The target is ribonuclease 3 from Leptospira, a member of a family of enzymes that cleave double-stranded RNA. The sequence used here may represent a single domain.

Target sequence: MSHSIRIKLTPERITSLQELQSITDTSFKDISLLHLAFVHRSFANEDSDRYLSDNERLEFLGDSVLGILAAEYLYKSLPKGKEGILAKLKSKMVSAPAIAKLARFYRFPDFLLLGKGEKEKGEANLNLQADCFEAFLGALYLDQGLNSCRIFLTPHFQTMEKGVESAEETKDYKTILQEYCQKKWKKLPEYILLKEEGPDHDKDFSVSVSCENYFQSNGDGKNKRRAEQMAAKAALRILKLL

The site is a largely helical surface, addressed by a 64-residue minibinder with two helices.

Starting binder: MSEEELKERLNDALFDIRYLFYAIKNYIERNKGKGLDSKRIRVYAQQARDIIEELEEIAKEAEQ

The predicted pose of the binder on its target:
């Protein structure tokens, strides 16, 4: 038995949801399920009939769908990765900022139904966008199954993995700088701790790197090693090697 | 707008470029040996235009 018999989608809403399906490359068998993913509680609460559901249960389901697929992706793509690295990457992949960015990329805010009060309070509401993205995944899972969700999410996981893998955590700027200095000048770069500030549990480090009089640059980080890598990165930029 | 905010927007645009790259790459792989869907490709084109528009806006604001 369905409560949707009292709720009829307007022609305008149907057109909007067809556009959304084109943007997301999805084809829902039950378009009313897609509609529900974009109904915020504030909109449902303003309904005089009090029969409207909202997207919170879909969000709950979608959170699990996102989590399992992120874990599955990382398990397969990083078979030598230790659990600590996998957990860190997964946390970034499923974070509200990350999935809200995807929601904006797919223009989800254009399709999200909000009550009058909520519209007036929030413009760029990151949490609403992230919740909507998870609700969409929940709806997609129910309508098309887990494999469709995996296909939809794979570009996101690839983007997030390669961004981190090719960024500060995977590059060894110190080694690159060392090899260059040895090749060009037969000298080794020297790192000097400039400053260590802040509370013992959250210190900031500043480091200088130089090689004779050829260059000097600084870098900052939450530990000495990171600050040294940043100083080396800055040196490589001065030397026009980045 | 601050220099740091402009740099954040530029990083966001880079993320969108990388995302679109993988979306198209995966589309090509899933449809190997099949005909191309012109409607799908037009969606990619619009997403690319949106990214270009953001980059142009960042450039304009960086001049101020």
């Amino acid at each position: 038995m369905s409560h949707s018999i009292r709720i009829k989608l307007t022609p305008e809403r149907i057109t909007s949801l067809q556009e959304l399906q084109s943007i997301t490359d999805t084809s829902f068998k039950d378009i009313s399920l897609l509609h529900l993913a974009f109904v915020h509680r504030s909109f449902a609460n303003e309904d005089s009939d009090r029969y409207l559901s909202d997207n919170e249960r879909l969000e709950f389901l979608g959170d699990s769908v996102l989590g399992i697929l992120a874990a599955e992706y990382l398990y397969k793509s990083l078979p030598k990765g230790k659990e600590g690295i996998l957990a860190k990457l997964k946390s970034k992949m499923v974070s509200a900022p990350a999935i809200a960015k995807l929601a904006r990329f797919y223009r989800f805010p254009d399709f999200l139904l909000l009550g009058k009060g909520e519209k007036e309070k929030g413009e760029a509401n990151l949490n609403l966008q992230a919740d909507c993205f998870e609700a969409f995944l929940g709806a997609l899972y129910l309508d098309q199954g887990l494999n469709s969700c995996r296909i939809f999410l794979t570009p996101h996981f690839q983007t997030m993995e390669k961004g981190v893998e090719s960024a500060e955590e995977t590059k060894d700027y110190k080694t690159i700088l060392q090899e260059y200095c040895q090749k060009k000048w037969k000298k080794l770069p020297e790192y000097i701790l400039l400053k260590e500030e802040g509370p013992d549990h959250d210190k900031d480090f500043s480091v200088s790197v130089s090689c004779e009089n050829y260059f000097q640059s600084n870098g900052d980080g939450k530990n000495k090693r990171r600050a040294e890598q940043m100083a080396a990165k800055a040196a490589l930029r001065i030397l026009k090697l980045l | 707008m601050s220099e740091e905010e402009l740099k954040e927007r530029l990083n966001d645009a880079l993320f969108d470029i990388r995302y679109l790259f993988y979306a198209i790459k995966n589309y090509i792989e899933r449809n190997k040996g099949k005909g191309l869907d012109s409607k799908r490709i037009r969606v990619y084109a619009q997403q690319a235009r949106d990214i270009i528009e953001e980059l142009e806006e960042i450039a304009k604001e960086a001049e101020q």

On the target, Leu102, Phe105, Tyr106 and Pro155 form a hydrophobic patch, flanked by Lys101, Gln158, Thr159 and the loop residue Asp25. The binder's first helix lays Phe15, Tyr19 and Tyr22 across this surface and presents Arg30 to Asp25, while its second helix contributes Arg40, Val43 and Gln47.

All structures and binding effects described here are computational predictions, not measurements. Each design is made from, and compared with, the best so far, called the reference. Mutations are always in the binder.

## Design 1: Asn26Tyr and Lys39Leu

Asn26Tyr with Lys39Leu likely makes the binder neither tighter nor looser than the starting reference. On the first helix, Asn26 hydrogen-bonds to target Gln158, whereas tyrosine rests against Ile151, Thr154 and Pro155. The added packing may offset the lost bond. Position 39, on the second helix, has no persistent target contact with either side chain. Neither mutation is kept.

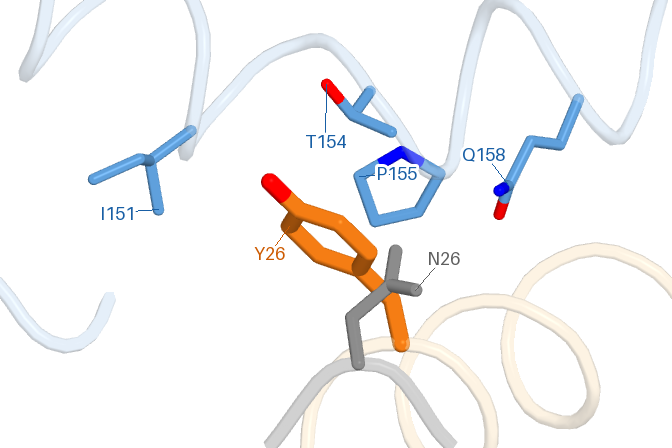
Asn26Tyr near target Ile151, Thr154, Pro155 and Gln158, with the old side chain gray, the new one orange and target residues blue. The close-ups each come from a single predicted structure, whose polar contacts are dashed; the text counts only contacts that most of the models share.

## Design 2: Arg18Trp and Gln47Ile

Predicted affinity after Arg18Trp and Gln47Ile stands far below that of the reference. Originally, Arg18 on the first helix lies against target Thr159, and Gln47 on the second against Phe105. The double mutant cannot be placed reliably on the target, and this design alone cannot show which change is responsible. The reference is unchanged.

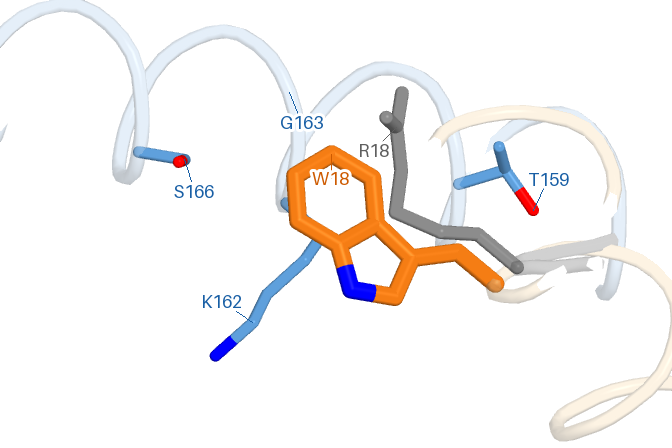
Arg18Trp with target Thr159, Lys162, Gly163 and Ser166.

## Design 3: Gln47Ile

Gln47Ile alone is predicted to be strongly affinity-reducing. The binding mode is again uncertain, so this mutation suffices to account for the preceding loss. Although target Phe105 is hydrophobic, a short, branched hydrocarbon may lack the reach or polar tip that suits glutamine to this spot. Gln47 stays.

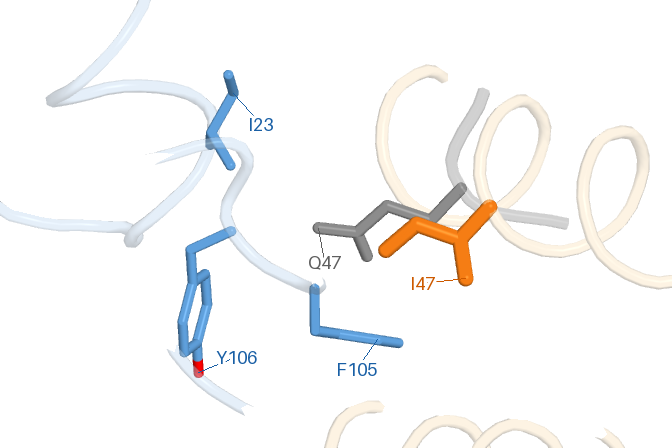
Gln47Ile with target Ile23, Phe105 and Tyr106.

## Design 4: Val43Leu

Bearing Val43Leu, the binder is expected to bind the target far less strongly. Val43, on the second helix, touches target Ile23. Leucine is similarly hydrophobic but longer and differently branched, and no dependable arrangement of the complex emerges. Shape may matter here, although the contacts do not explain so large a loss. Valine is retained.

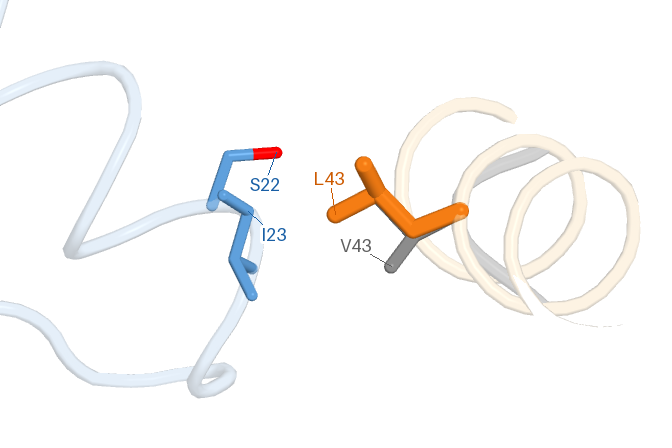
Val43Leu overlaid on the reference pose, with target Ser22 and Ile23.

## Design 5: Asp12Asn

Asp12Asn likely makes the binder tighter than the reference. On the first helix, Asp12 forms a salt bridge with target Lys101, which the neutral asparagine only grazes. Nearby, binder Phe15 gains contact with target Leu102. Exposed salt bridges often contribute little because water competes for both charges, and giving this one up may let the helix settle differently. This design becomes the reference.

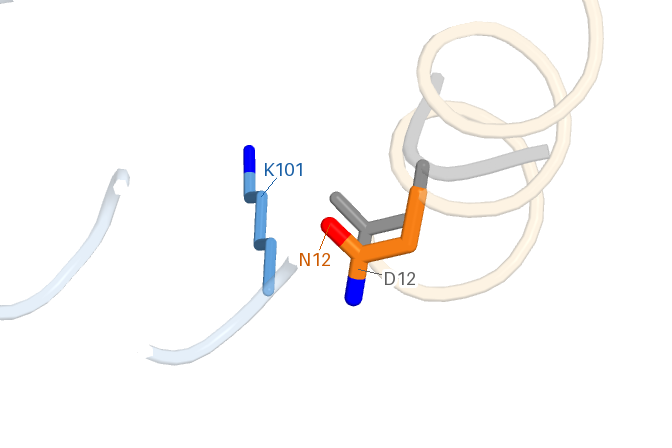
Asp12Asn with target Lys101.

## Design 6: Arg40Tyr

Modelled affinity after Arg40Tyr falls far below that of the reference. From the second helix, Arg40 forms a salt bridge with target Asp25 and hydrogen-bonds to the backbone of Ser22 and Ile23. Tyrosine has neither the charge nor the multiple hydrogen-bond donors for this role, which may be why the variant has no well-defined placement. Arg40 stays.

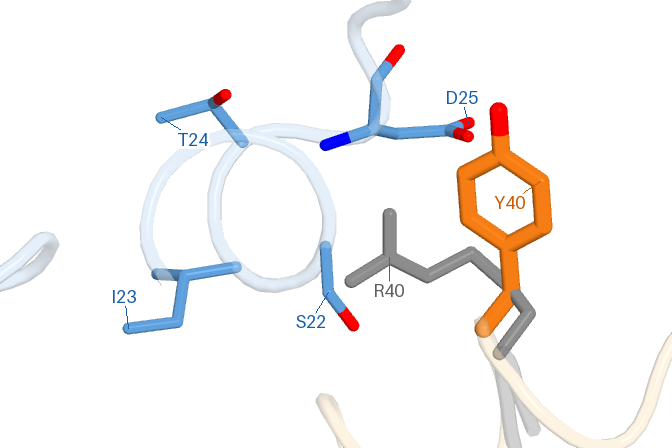
Arg40Tyr overlaid on the reference pose, with target Ser22, Ile23, Thr24 and Asp25.

## Design 7: Arg18Glu and Val43Phe

The combination of Arg18Glu and Val43Phe is computed to be affinity-reducing. Glu18 lies against target Lys162, giving up arginine's packing and backbone hydrogen bond at Thr159. Phe43 keeps the contact with target Ile23 and extends to Phe105, Tyr106 and Arg107, so a larger residue can be accommodated.

The rest of the interface shifts. Binder Asp16 leaves target Phe105 for a salt bridge with Lys101, and binder Tyr19 and Asn26 gain contacts. However, Phe15 loses target Leu102, and Arg40 loses its bond to the Ile23 backbone. The new contacts apparently do not repay these losses. The two mutations' effects cannot be separated, and neither is kept.

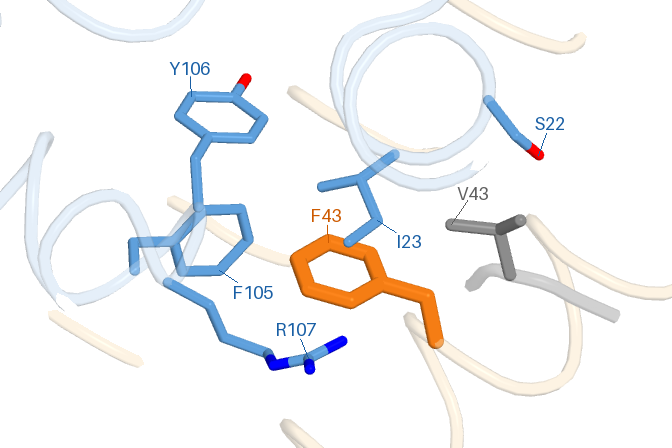
Val43Phe with target Ser22, Ile23, Phe105, Tyr106 and Arg107.

## Design 8: Arg18Met

With Arg18Met, the binder is predicted to bind with about the same strength. Methionine trades arginine's interactions with target Thr159 for packing against Lys162 and Gly163, while binder Phe15 loses touch with Lys101, Leu102 and Met160. Position 18 thus appears not to need a positive charge. The reference keeps arginine.

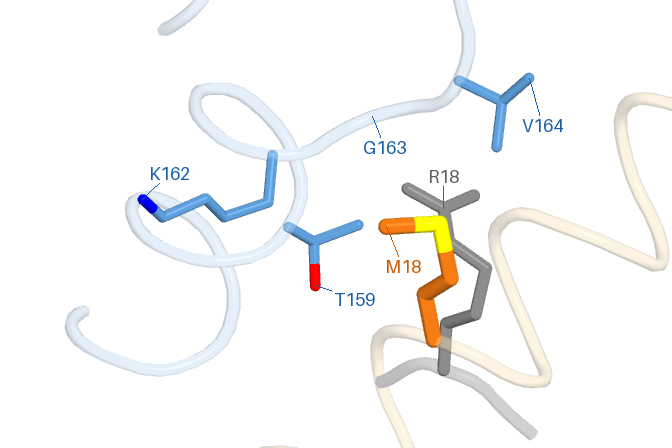
Arg18Met with target Thr159, Lys162, Gly163 and Val164.

## Design 9: Arg30Glu

Arg30Glu likely makes the binder much looser than the reference. Late in the first helix, Arg30 pairs with target Asp25 and leans on Ile151. Glutamate would replace that attraction with repulsion, a plausible reason why the modelled complex becomes uncertain. Arg30 is retained.

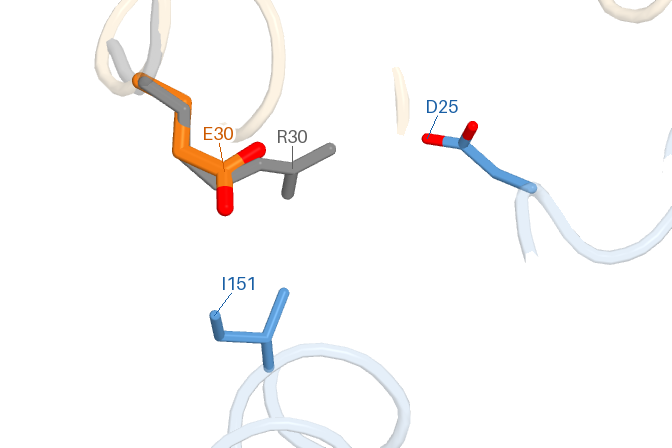
Arg30Glu overlaid on the reference pose, with target Asp25 and Ile151.

## Design 10: Arg40Asn

Computed affinity after Arg40Asn lies far below that of the reference, and the binder's position is unresolved. Asparagine can donate hydrogen bonds, but it is uncharged and probably too short to engage both target Asp25 and the backbone of Ser22 and Ile23. Polarity alone seems insufficient, and the mutation is dropped.

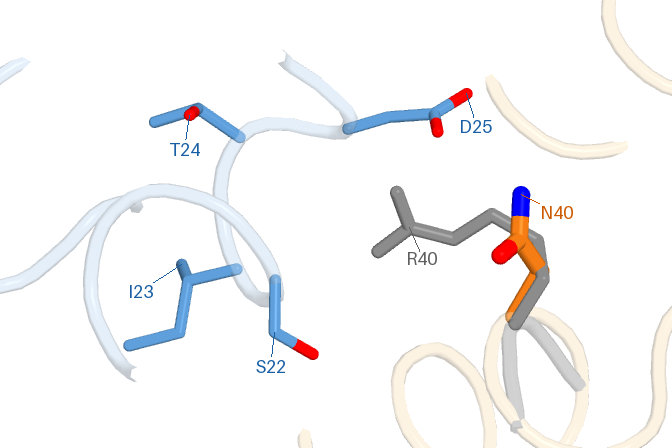
Arg40Asn overlaid on the reference pose, with target Ser22, Ile23, Thr24 and Asp25.

## Design 11: Phe15Trp and Arg40Phe

Together, Phe15Trp and Arg40Phe are predicted to be strongly affinity-reducing. In the reference, Phe15 sits among target Lys101, Leu102, Thr159 and Met160. The variant gives no trustworthy complex. Phenylalanine can make none of Arg40's polar interactions, which could explain the whole loss, so the effect of tryptophan at position 15 remains unknown. Neither mutation is kept.

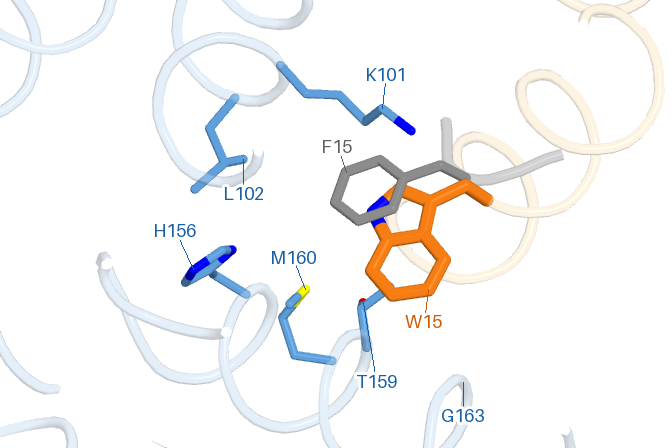
Phe15Trp with target Lys101, Leu102, His156, Thr159, Met160 and Gly163.

## Design 12: Gln47Asp

Carrying Gln47Asp, the binder is expected to bind far less strongly. Aspartate shortens the side chain and brings a negative charge toward target Phe105, a poor partner for it. Either change could underlie the absence of a reliable binding mode. Gln47 stays.

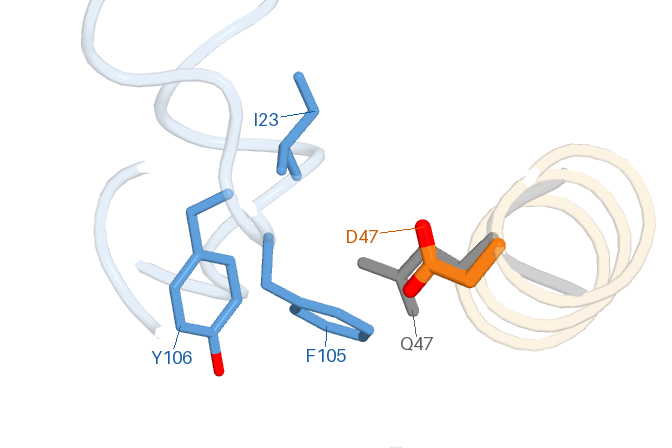
Gln47Asp overlaid on the reference pose, with target Ile23, Phe105 and Tyr106.

## Design 13: Tyr19His

Tyr19His likely yields a tighter binder than the reference. At the center of the interface, histidine preserves tyrosine's contacts with target Leu102, Phe105, Tyr106, Pro155 and His156, including the hydrogen bond to Tyr106. Its backbone adds a hydrogen bond to target Thr159, and binder Asn12 gains one to Lys101. The smaller ring may let the first helix seat more closely while still offering a flat face and a polar edge. This design becomes the reference.

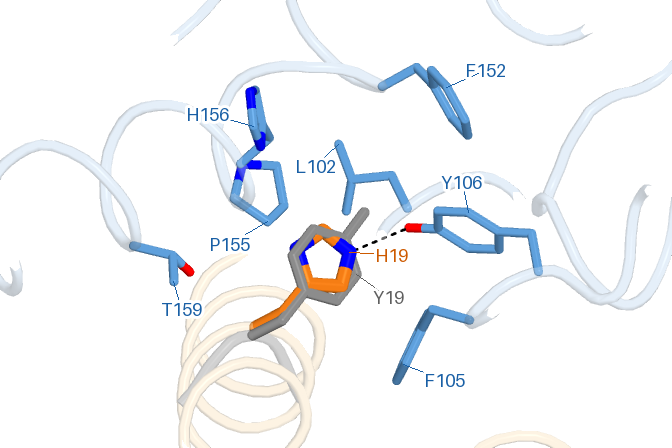
Tyr19His with target Leu102, Phe105, Tyr106, Phe152, Pro155, His156 and Thr159.

## Design 14: Arg18Trp and Ala23Leu

Predicted affinity after Arg18Trp and Ala23Leu stands above that of the reference. Arg18 by now only brushes target Thr159 and Gly163, whereas tryptophan covers both, along with Lys162 and Ser166. Further along the first helix, Leu23 keeps alanine's contact with target Pro155 and also reaches Phe105. Binder Phe15 exchanges target Lys101 for Gly163, Leu20 draws away from Phe105, and Arg40 loses its bond to the Ile23 backbone.

Both larger side chains plausibly bury more nonpolar surface, but neither can be credited individually. The result fits Gln47Ile being the damaging change in design 2. Both mutations enter the reference.

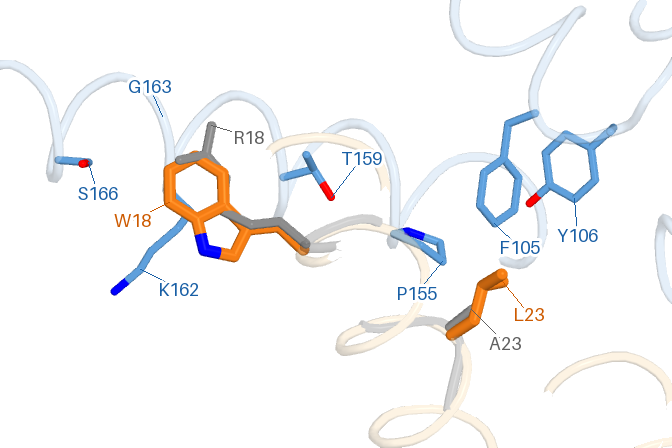
Arg18Trp and Ala23Leu with target Phe105, Tyr106, Pro155, Thr159, Lys162, Gly163 and Ser166.

## Design 15: Asn12Asp and Lys34Arg

The pairing of Asn12Asp and Lys34Arg is computed to be roughly affinity-neutral. Asp12 keeps asparagine's contact with target Lys101 and restores the salt bridge, while loop position 34 has no lasting target contact before or after. The salt bridge again appears to offer no net benefit, although the advantage of asparagine in design 5 is not evident in this setting. The reference is unchanged.

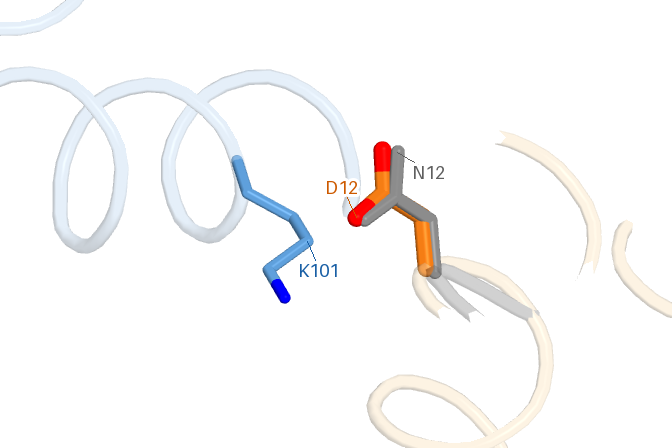
Asn12Asp with target Lys101.

## Design 16: Leu20Asn and Arg40Lys

Bearing Leu20Asn and Arg40Lys, the binder is predicted to bind far less strongly. On the first helix, Asn20 lies against target Phe105, which leucine scarcely reaches. Lys40 preserves the salt bridge with target Asp25 but not the hydrogen bond to the Ser22 backbone, and binder Trp18 loses Gly163 and Ser166. Charge alone may be inadequate at position 40, though placing polar asparagine against an aromatic ring could also contribute. Both mutations are dropped.

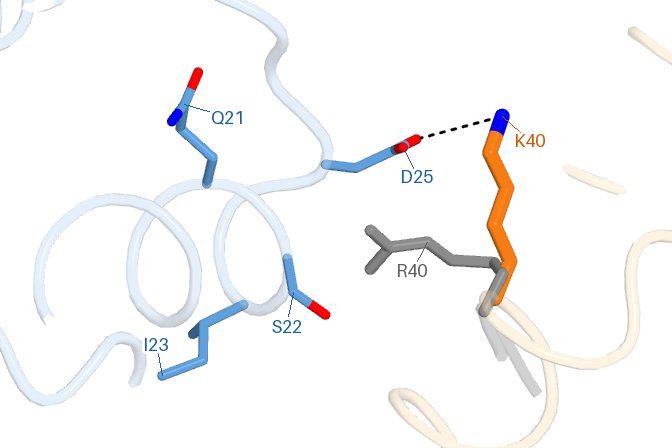
Arg40Lys with target Gln21, Ser22, Ile23 and Asp25.

## Design 17: Asp16Glu and Arg40Gln

Asp16Glu with Arg40Gln likely makes the binder looser than the reference. On the first helix, Glu16 contacts target Phe105 as aspartate does. Gln40 still touches target Asp25 but forms neither the salt bridge nor the bond to the Ser22 backbone, making it the more probable cause. The loss is milder than in design 16, but the accompanying mutations prevent ranking glutamine against lysine. Neither change is kept.

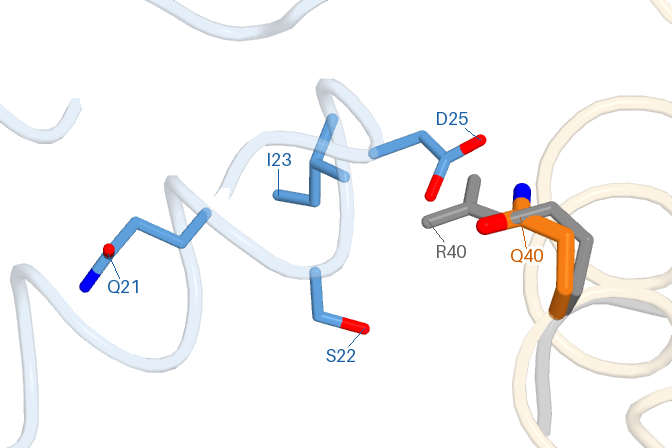
Arg40Gln with target Gln21, Ser22, Ile23 and Asp25.

## Design 18: Gln47Glu

Modelled affinity after Gln47Glu stands far below that of the reference. Glutamate has nearly the shape of glutamine and still lies against target Phe105, so the contacts alone do not explain the loss. A charge beside the aromatic ring may be costly to shield from water. Together with the isoleucine and aspartate results, this suggests a need for a long, neutral, polar side chain. Gln47 stays.

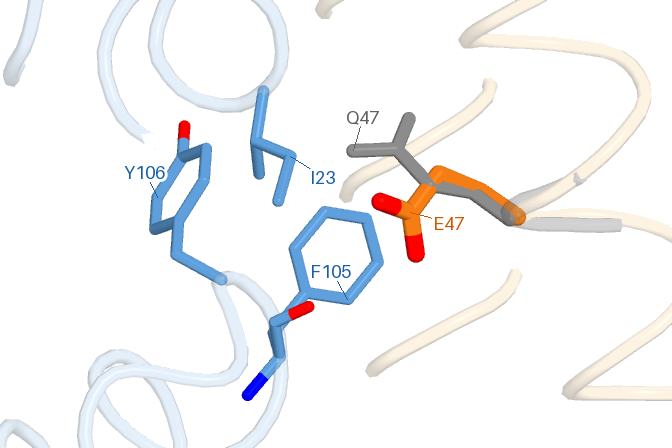
Gln47Glu with target Ile23, Phe105 and Tyr106.

## Final design and requirements of the site

The best binder overall is design 14, which carries Asp12Asn, Arg18Trp, Tyr19His and Ala23Leu. Its interface is modelled with confidence, and its predicted binding is far stronger than that of the starting design.

Final binder: MSEEELKERLNNALFDIWHLFYLIKNYIERNKGKGLDSKRIRVYAQQARDIIEELEEIAKEAEQ

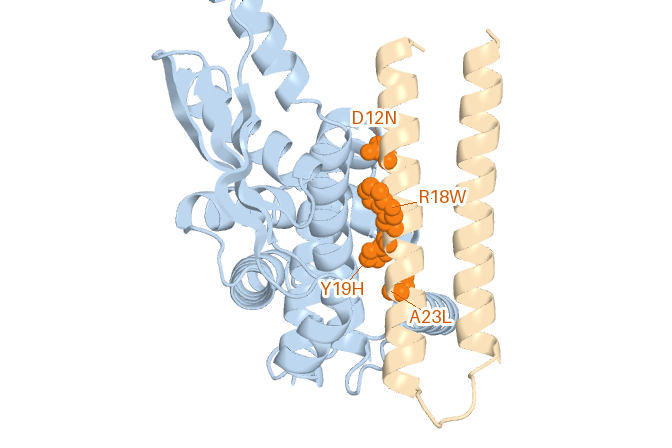
The final complex, with the target pale blue, the binder pale orange and side chains that differ from the start as orange spheres.

The predictions favor a first helix that covers the target's hydrophobic patch and the adjoining helix. At binder position 19, histidine is preferred to tyrosine, packing into the patch while hydrogen-bonding to target Tyr106. Tryptophan at 18 and leucine at 23 are favored as a pair, extending coverage from target Phe105 to Ser166. Binder Phe15 and Tyr22 supply aromatic packing around target Thr159, although neither is tested alone. Positions 12 and 26 appear more tolerant, and a neutral amide suits both.

The predictions also favor arginine at binder positions 30 and 40, both paired with target Asp25, with Arg40 additionally bonding to the Ser22 backbone. Glutamine at 47, against target Phe105, and valine at 43 are best retained. The changes to avoid are reversing the charge at 30, replacing Arg40, placing leucine at 43, and putting an acidic residue or isoleucine at 47.